Target, dihydroorotate dehydrogenase (possibly a single domain): MVEYEYQQLYLPRGMSRNAVRQLLTAHAEYGHWELVRLRLYADGSRRVWLRRKIIRVKRTLQANRV

Starting antibody Fv, numbered sequentially along each chain: VH: EVQLVESGGGLVQPGGSLRLSCAASGYTFKLYTINWVRQAPGKGLEWVGRIYPFYGFTQYSGKFKGRFTISADTSKNTAYLQMNSLRAEDTAVYYCARASPFDDRRTDVWGQGTLVTVSS VL: DIQMTQSPSSLSASVGDRVTITCRSSQSVTYKDGTNFLEWYQQKPGKAPKLLIYKASTLQSGVPSRFSGSGSGTDFTLTISSLQPEDFATYYCFQNNIYTSTFGQGTKVEIK

Modelled complex:
């Protein structure tokens, strides 16, 4: 069973399409976020919906030390 | 751990220039905004401007546009505030603060500030 | 720029009191999707500000539940339900829209 968490970005006007694409690529690379939806408003601002898989890791009963 | 450290403050004469630095660590610098905020002695907080370091986009309070310039060097994880034509009323502690790129846009980490004193 | 006006500028209160601080903006701080980009900060002398509330009403992690925020559009309120000794500080509202941002002038909360 795959679970997702969701997040949104609010991007100001003045970002080029290429800048937005590169930013989304960076969020995928560094945060494992994938694009769900993008909306461009009349004022040039954008709202972006992202999701990523929730990875459940088996825990030992022993506390970890740094 | 996430840290921001301001530097570059000091004493400067009216009309002079000064560049402040905000060194960031412990997170992916280019994906978060950096805000500059100042506080004159005994006064309230004042937003100066912000930068989106990934693509260099800047926004300023109308009060400071033209005299102050914000920039960032993502290879050094550092944001800068260039201040020109300084006046006595620019005397303040200058903070940098990062803000979330996500829908909360919260400003969650602050530096400890650097003092700029403008006097003759 | 959007102007932010806080009321009162200062107040004196006792431990256990309910404290209410208001913040009014010259223009709506509500984004097109209904989100209120309004934050509240606490600041003690010699320290950087500490975030209490974001998106008008969401409590920052680690902030005691006696702090709450409400409001929309142009009128916002920070409430401390039962004032504690560590709450004596100056409080700021902050509009943080995607264009520019503005602090209120601050409200100093003092021990009576």
């Amino acid at each position: 069973m795959v679970e997702y968490e969701y997040q949104q970005l609010y991007l100001p006007r003045g970002m080029s399409r290429n800048a937005v694409r590169q930013l989304l690529t960076a969020h995928a690379e560094y945060g494992h976020w994938e694009l769900v939806r993008l909306r461009l408003y009349a004022d040039g601002s954008r709202r972006v919906w992202l999701r990523r898989k929730i990875i459940r890791v088996k825990r030992t009963l022993q506390a970890n030390r740094v | 751990e996430v840290q921001l450290v301001e530097s570059g403050g000091g004493l400067v004469q009216p009309g002079g220039s000064l560049r402040l630095s905000c060194a960031a660590s412990g997170y992916t610098f280019k994906l978060y905004t950096i805000n500059w905020v100042r506080q004159a002695p005994g006064k309230g907080l004042e937003w100066v401007g912000r930068i989106y370091p990934f693509y260099g986009f800047t926004q300023y309070s109308g009060k400071f546009k033209g005299r102050f310039t914000i920039s960032a060097d993502t290879s050094k994880n550092t944001a800068y505030l260039q201040m020109n034509s300084l006046r006595a009323e620019d005397t303040a502690v200058y903070y940098c603060a990062r803000a979330s790129p996500f829908d909360d846009r919260r400003t969650d980490v602050w530096g400890q500030g650097t003092l700029v004193t403008v006097s003759s | 720029d959007i102007q932010m006006t806080q009321s009162p500028s200062s107040l004196s209160a006792s431990v256990g009191d309910r404290v209410t601080i208001t913040c009014r903006s010259s223009q709506s701080v509500t984004y097109k999707d209904g989100t209120n980009f309004l934050e509240w900060y606490q600041q003690k002398p010699g320290k950087a500000p500490k975030l209490l509330i974001y998106k008008a009403s969401t409590l920052q992690s680690g902030v005691p539940s006696r702090f709450s925020g409400s409001g929309s559009g142009t009128d916002f309120t920070l409430t401390i339900s039962s004032l504690q000794p560590e709450d004596f500080a100056t409080y700021y509202c902050f509009q943080n829209n995607i264009y520019t941002s503005t602090f209120g002038q601050g409200t100093k909360v003092e021990i009576k």

All structures and binding changes described here are computational predictions, not laboratory measurements.

## Candidate 1

The substitution is tyrosine in place of light-chain Lys32, a CDR-L1 residue that lies against target Tyr41 and forms a salt bridge with Asp43. The variant is expected to bind better than the starting design and becomes the template. Tyr32 packs against both residues and hydrogen-bonds to the Asp43 backbone, which apparently outweighs the lost charge pair.

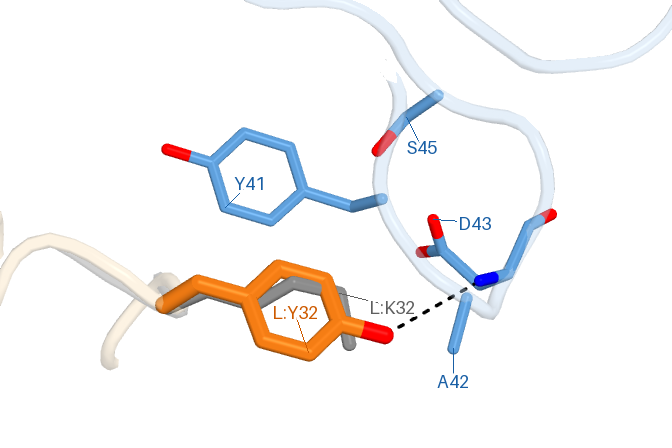
Tyrosine (new, orange) in place of light-chain Lys32 (old, gray), with target Tyr41 and Asp43 (blue). Each close-up shows one of several predicted models, with close polar atoms joined by dashes; the description keeps to bonds found in a majority of the models.

## Candidate 2

Asparagine is introduced in place of heavy-chain Phe102, whose ring extends from CDR-H3 to target Gln7, Leu9, His27 and Trp33. In this model, binding weakens, so the template stays. Asn102 only grazes the Gln7–Tyr10 strand, and its heavy-chain neighbours Pro101 and Asp103 lose packing. A small amide probably cannot fill this largely nonpolar site.

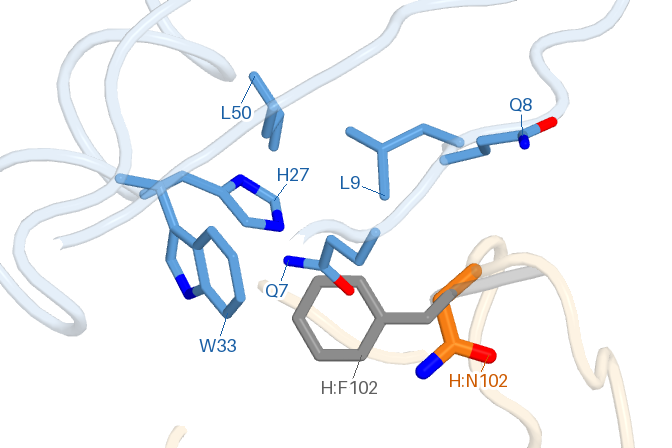
Asparagine in place of heavy-chain Phe102, with target Gln7, Leu9, His27 and Trp33.

## Candidate 3

Tryptophan goes in place of both heavy-chain Phe57, which rests on target Pro12, and light-chain Tyr99, which contacts Pro12 and Arg13 and hydrogen-bonds to Asp43. The binder appears to match the template in predicted binding, and neither substitution is kept. Trp57 still meets Pro12, while Trp99 touches Arg13 and Asp43 without the hydrogen bond. The extra bulk seems to offer no net benefit.

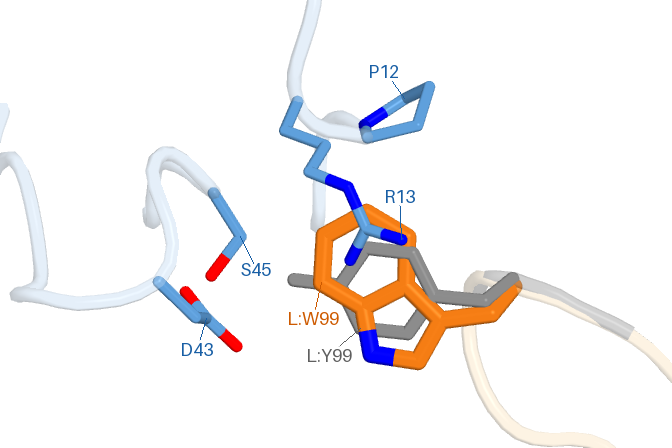
Tryptophan in place of light-chain Tyr99, with target Pro12, Arg13 and Asp43.

## Candidate 4

This candidate has tyrosine in place of heavy-chain Leu31 and lysine in place of light-chain Tyr31. The leucine contacts target His27 and Tyr30; the original tyrosine contacts Tyr10 and Tyr41 and hydrogen-bonds to Ser45. The result is likely a far poorer binder and is discarded. No reliable pose emerges, so crowding at the target helix and loss of aromatic packing remain possibilities that cannot be separated.

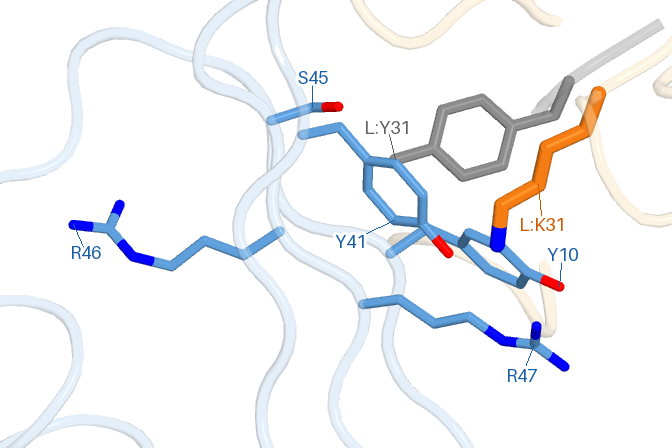
Lysine in place of light-chain Tyr31, superposed on the template's pose, with target Tyr10, Tyr41 and Ser45.

## Candidate 5

Glycine is placed at heavy-chain Asp103, which packs against target Gln8 and Tyr10 and shares a backbone hydrogen bond with Gln8. The modelled hold loosens greatly, and the template stands. Gly103 scarcely meets the strand, heavy-chain Phe102 now pairs with the Tyr10 backbone, and CDR-H1 and CDR-H2 lose contacts. Glycine's flexibility may let the loop slip along the strand.

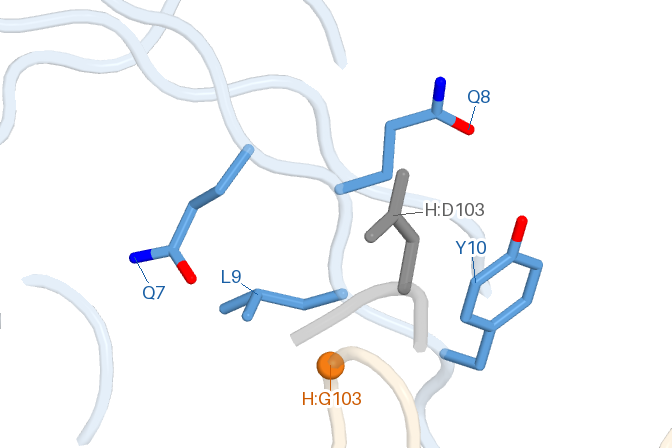
Glycine in place of heavy-chain Asp103, with target Gln8, Leu9 and Tyr10.

## Candidate 6

The substitution is histidine in place of light-chain Tyr99, the CDR-L3 residue against target Pro12 and Arg13 that hydrogen-bonds to Asp43. The variant is expected to surpass the template in binding and replaces it. His99 retains these interactions and also hydrogen-bonds to Arg13, while heavy-chain Phe57 reaches target Gly14 and Met15, and heavy-chain Gln59 reaches Pro12. A compact polar ring plausibly lets this target loop sit closer.

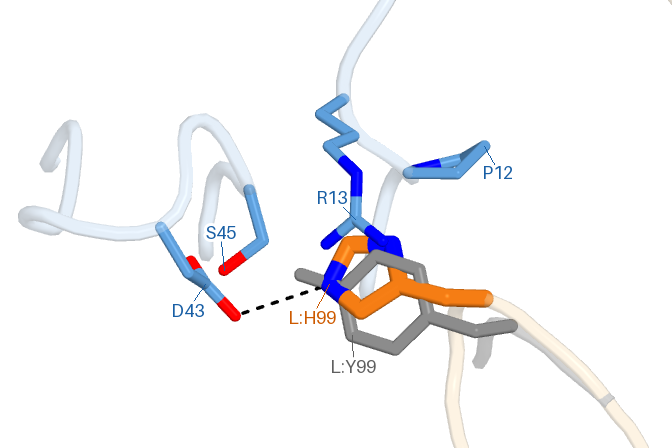
Histidine in place of light-chain Tyr99, with target Pro12, Arg13 and Asp43.

## Candidate 7

Glutamate in place of light-chain Thr35, which only brushes target Tyr10, accompanies tyrosine in place of light-chain His99, the partner of Pro12, Arg13 and Asp43. In this model, the pair leaves the binder worse at binding, and both are dropped. Glu35 remains peripheral, and Tyr99 keeps only the Asp43 hydrogen bond. Candidate 6 points to the reversion as the cause, although the glutamate may contribute.

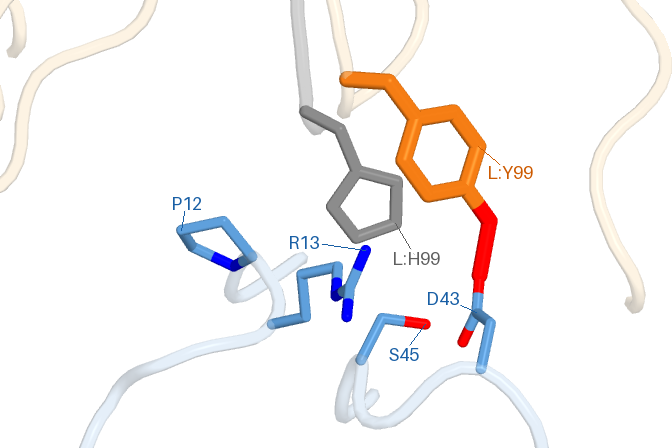
Tyrosine in place of light-chain His99, with target Pro12, Arg13 and Asp43.

## Candidate 8

The heavy chain receives histidine in place of Phe54, which covers target helix residues Gln22, Leu23 and Ala26, and valine in place of Pro101, which touches His27. Predicted binding roughly matches that of the template, which is retained. His54 contacts only Gln22, and Val101 meets Leu9 instead of His27. The phenylalanine's broad coverage may be dispensable, unless the valine compensates.

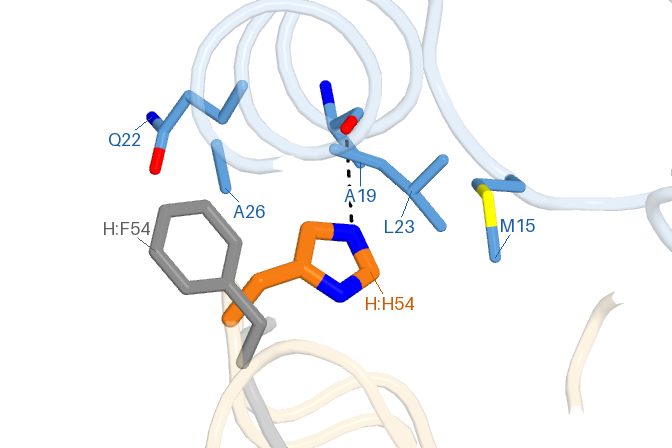
Histidine in place of heavy-chain Phe54, with target Gln22, Leu23 and Ala26.

## Candidate 9

Aspartate is introduced in place of heavy-chain Arg105, which leans on target Tyr10. This binder is likely on par with the template and is not carried forward. Asp105 makes no persistent target contact, suggesting that the arginine's packing and charge matter little.

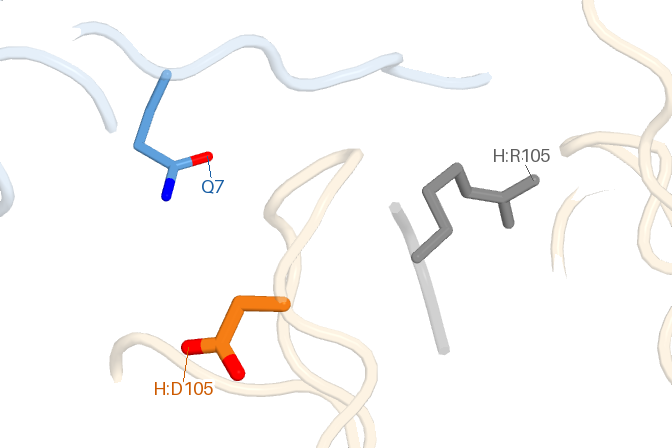
Aspartate in place of heavy-chain Arg105, with the template superposed on the new pose and target Gln7 shown.

## Candidate 10

Tyrosine goes in place of heavy-chain Phe102, the ring among target Gln7, Leu9, His27 and Trp33. The computed hold is essentially unchanged, and phenylalanine stays. Tyr102 hydrogen-bonds to His27 but loses Trp33; heavy-chain Pro101 gains strand contacts as heavy-chain Leu31 loses helix contacts. Together with candidate 2, this suggests that the ring matters more than added polarity.

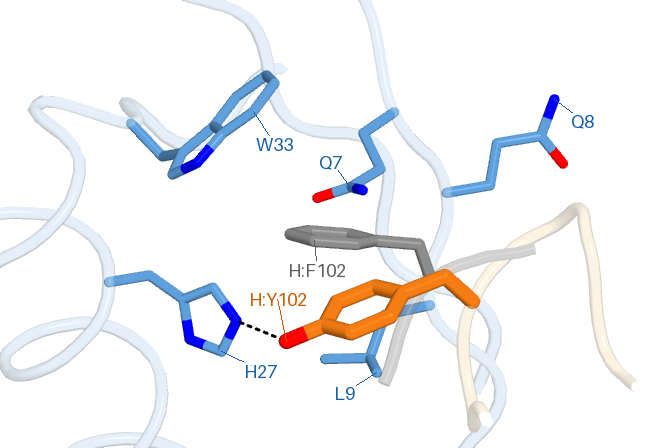
Tyrosine in place of heavy-chain Phe102, with target Gln7, Leu9, His27 and Trp33.

## Candidate 11

Serine is used in place of both heavy-chain Phe54 and Tyr55, CDR-H2 residues that contact target Gln22, Leu23 and Ala26, and Ala19, respectively. The variant is expected to outbind the template and becomes the new one. Ser54 touches Leu23, and Ser55 touches Ala19 and Gln22. Heavy-chain Tyr52 gains Leu23, while heavy-chain Lys30 shifts from Tyr30 to Ala26. Smaller side chains may let the loop settle against the helix, but neither serine can be credited alone.

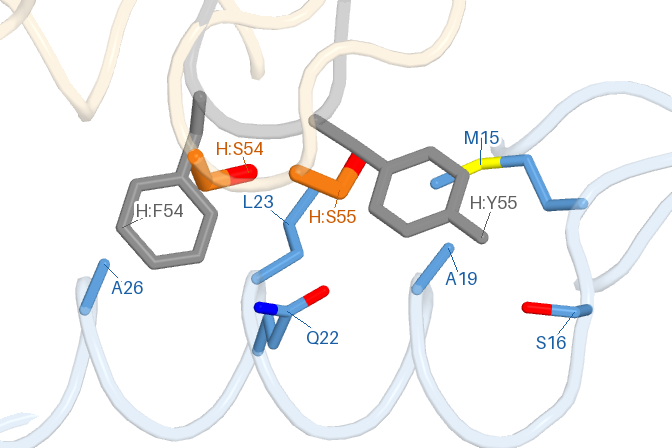
Serines in place of heavy-chain Phe54 and Tyr55, with target Ala19, Gln22, Leu23 and Ala26.

## Candidate 12

The light chain receives tyrosine in place of Thr35, at the fringe of target Tyr10, and proline in place of Ile98, which lies along Tyr10, Leu11 and Pro12. Binding appears no better or worse in this model, so the template remains. Tyr35 packs against Tyr10, and Pro98 loses Leu11. Heavy-chain Asp103 gains a salt bridge with Arg47, while light-chain Tyr32 loses its hydrogen bond to Asp43. Gains and losses may cancel.

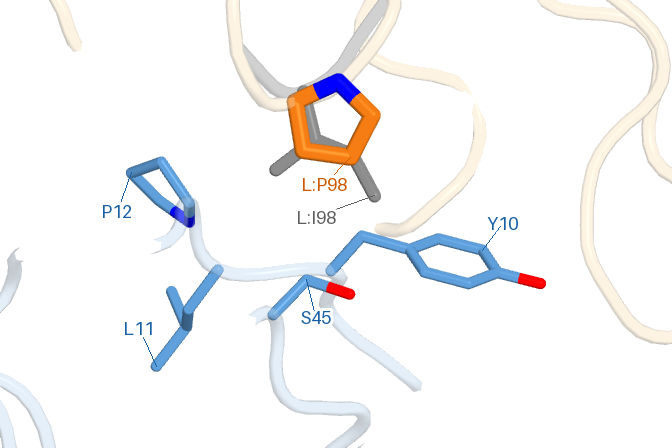
Proline in place of light-chain Ile98, with target Tyr10, Leu11 and Pro12.

## Candidate 13

This candidate has aspartate in place of heavy-chain Ser54, beside target Leu23, and histidine in place of heavy-chain Pro101, against Leu9 and His27. It is predicted to bind far less well than the template and is set aside. Without a dependable pose, the cause is uncertain. Charge beside a leucine, or a bulky polar ring where proline and valine fit, could each be responsible.

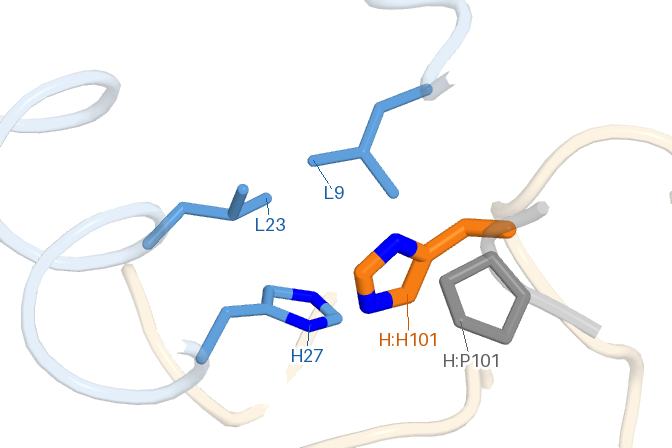
Histidine in place of heavy-chain Pro101, superposed on the template's pose, with target Leu9, Leu23 and His27.

## Candidate 14

Tyrosine in place of heavy-chain Phe57, which spans target Pro12, Gly14 and Met15, accompanies phenylalanine in place of light-chain Tyr32, which packs against Tyr41 and Asp43 and hydrogen-bonds to the latter's backbone. Binding is likely on par with the template, and neither is adopted. Both rings preserve their packing; Tyr57 gains a hydrogen bond to the Arg13 backbone, while Phe32 loses that to Asp43. These effects may offset each other, or both may be minor.

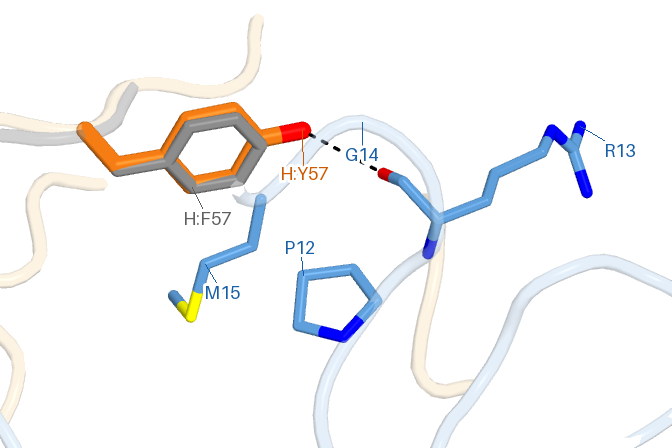
Tyrosine in place of heavy-chain Phe57, with target Pro12, Arg13, Gly14 and Met15.

## Candidate 15

Arginine is introduced in place of heavy-chain Lys30, which touches target Ala26. The predicted hold is about the same, and lysine stays. Arg30 also reaches Tyr30, but this contact at the interface edge seems to add little.

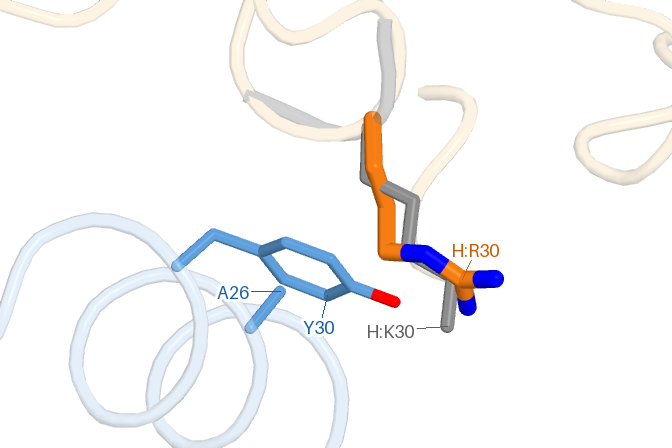
Arginine in place of heavy-chain Lys30, with target Ala26 and Tyr30.

## Final design and target preferences

The best design is candidate 11, carrying light-chain Tyr32 and His99 and heavy-chain Ser54 and Ser55. It has a confidently modelled interface and is predicted to bind far better than the starting design.

Final sequence: VH: EVQLVESGGGLVQPGGSLRLSCAASGYTFKLYTINWVRQAPGKGLEWVGRIYPSSGFTQYSGKFKGRFTISADTSKNTAYLQMNSLRAEDTAVYYCARASPFDDRRTDVWGQGTLVTVSS VL: DIQMTQSPSSLSASVGDRVTITCRSSQSVTYYDGTNFLEWYQQKPGKAPKLLIYKASTLQSGVPSRFSGSGSGTDFTLTISSLQPEDFATYYCFQNNIHTSTFGQGTKVEIK

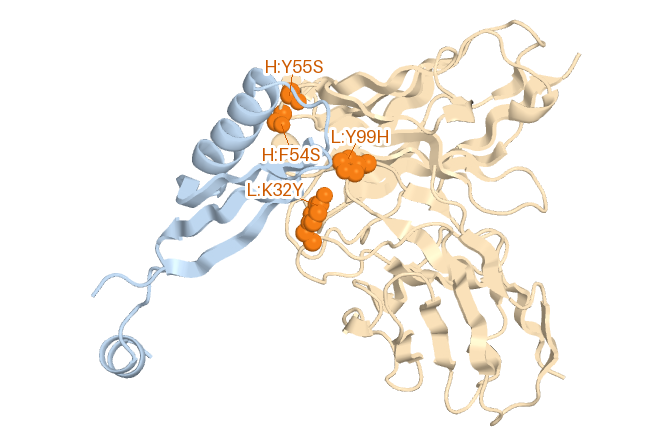
The final complex, with the target pale blue, the binder pale orange and side chains that differ from the start as orange spheres.

The predictions favor an aromatic ring at heavy-chain 102, between the target's Leu9 strand and His27 helix, next to an Asp103 whose backbone pairs with Gln8. Along that helix, they favor small, neutral residues at heavy-chain 54 and 55, taken together, while an aromatic at heavy-chain 57 covers Pro12.

On the light chain, they favor an aromatic ring at 32 against target Tyr41 and Asp43, and histidine at 99 to link Arg13 and Asp43. Light-chain Tyr31, Asp33 and Phe37 surround target Tyr10, with Asp33 also pairing with Arg47, although none is varied alone.

The predictions argue against a small polar residue at heavy-chain 102 and glycine at 103. Also disfavored, as pairs, are heavy-chain Tyr31 with light-chain Lys31, and heavy-chain Asp54 with His101. Substitutions at peripheral heavy-chain positions 30 and 105 bring no predicted gain.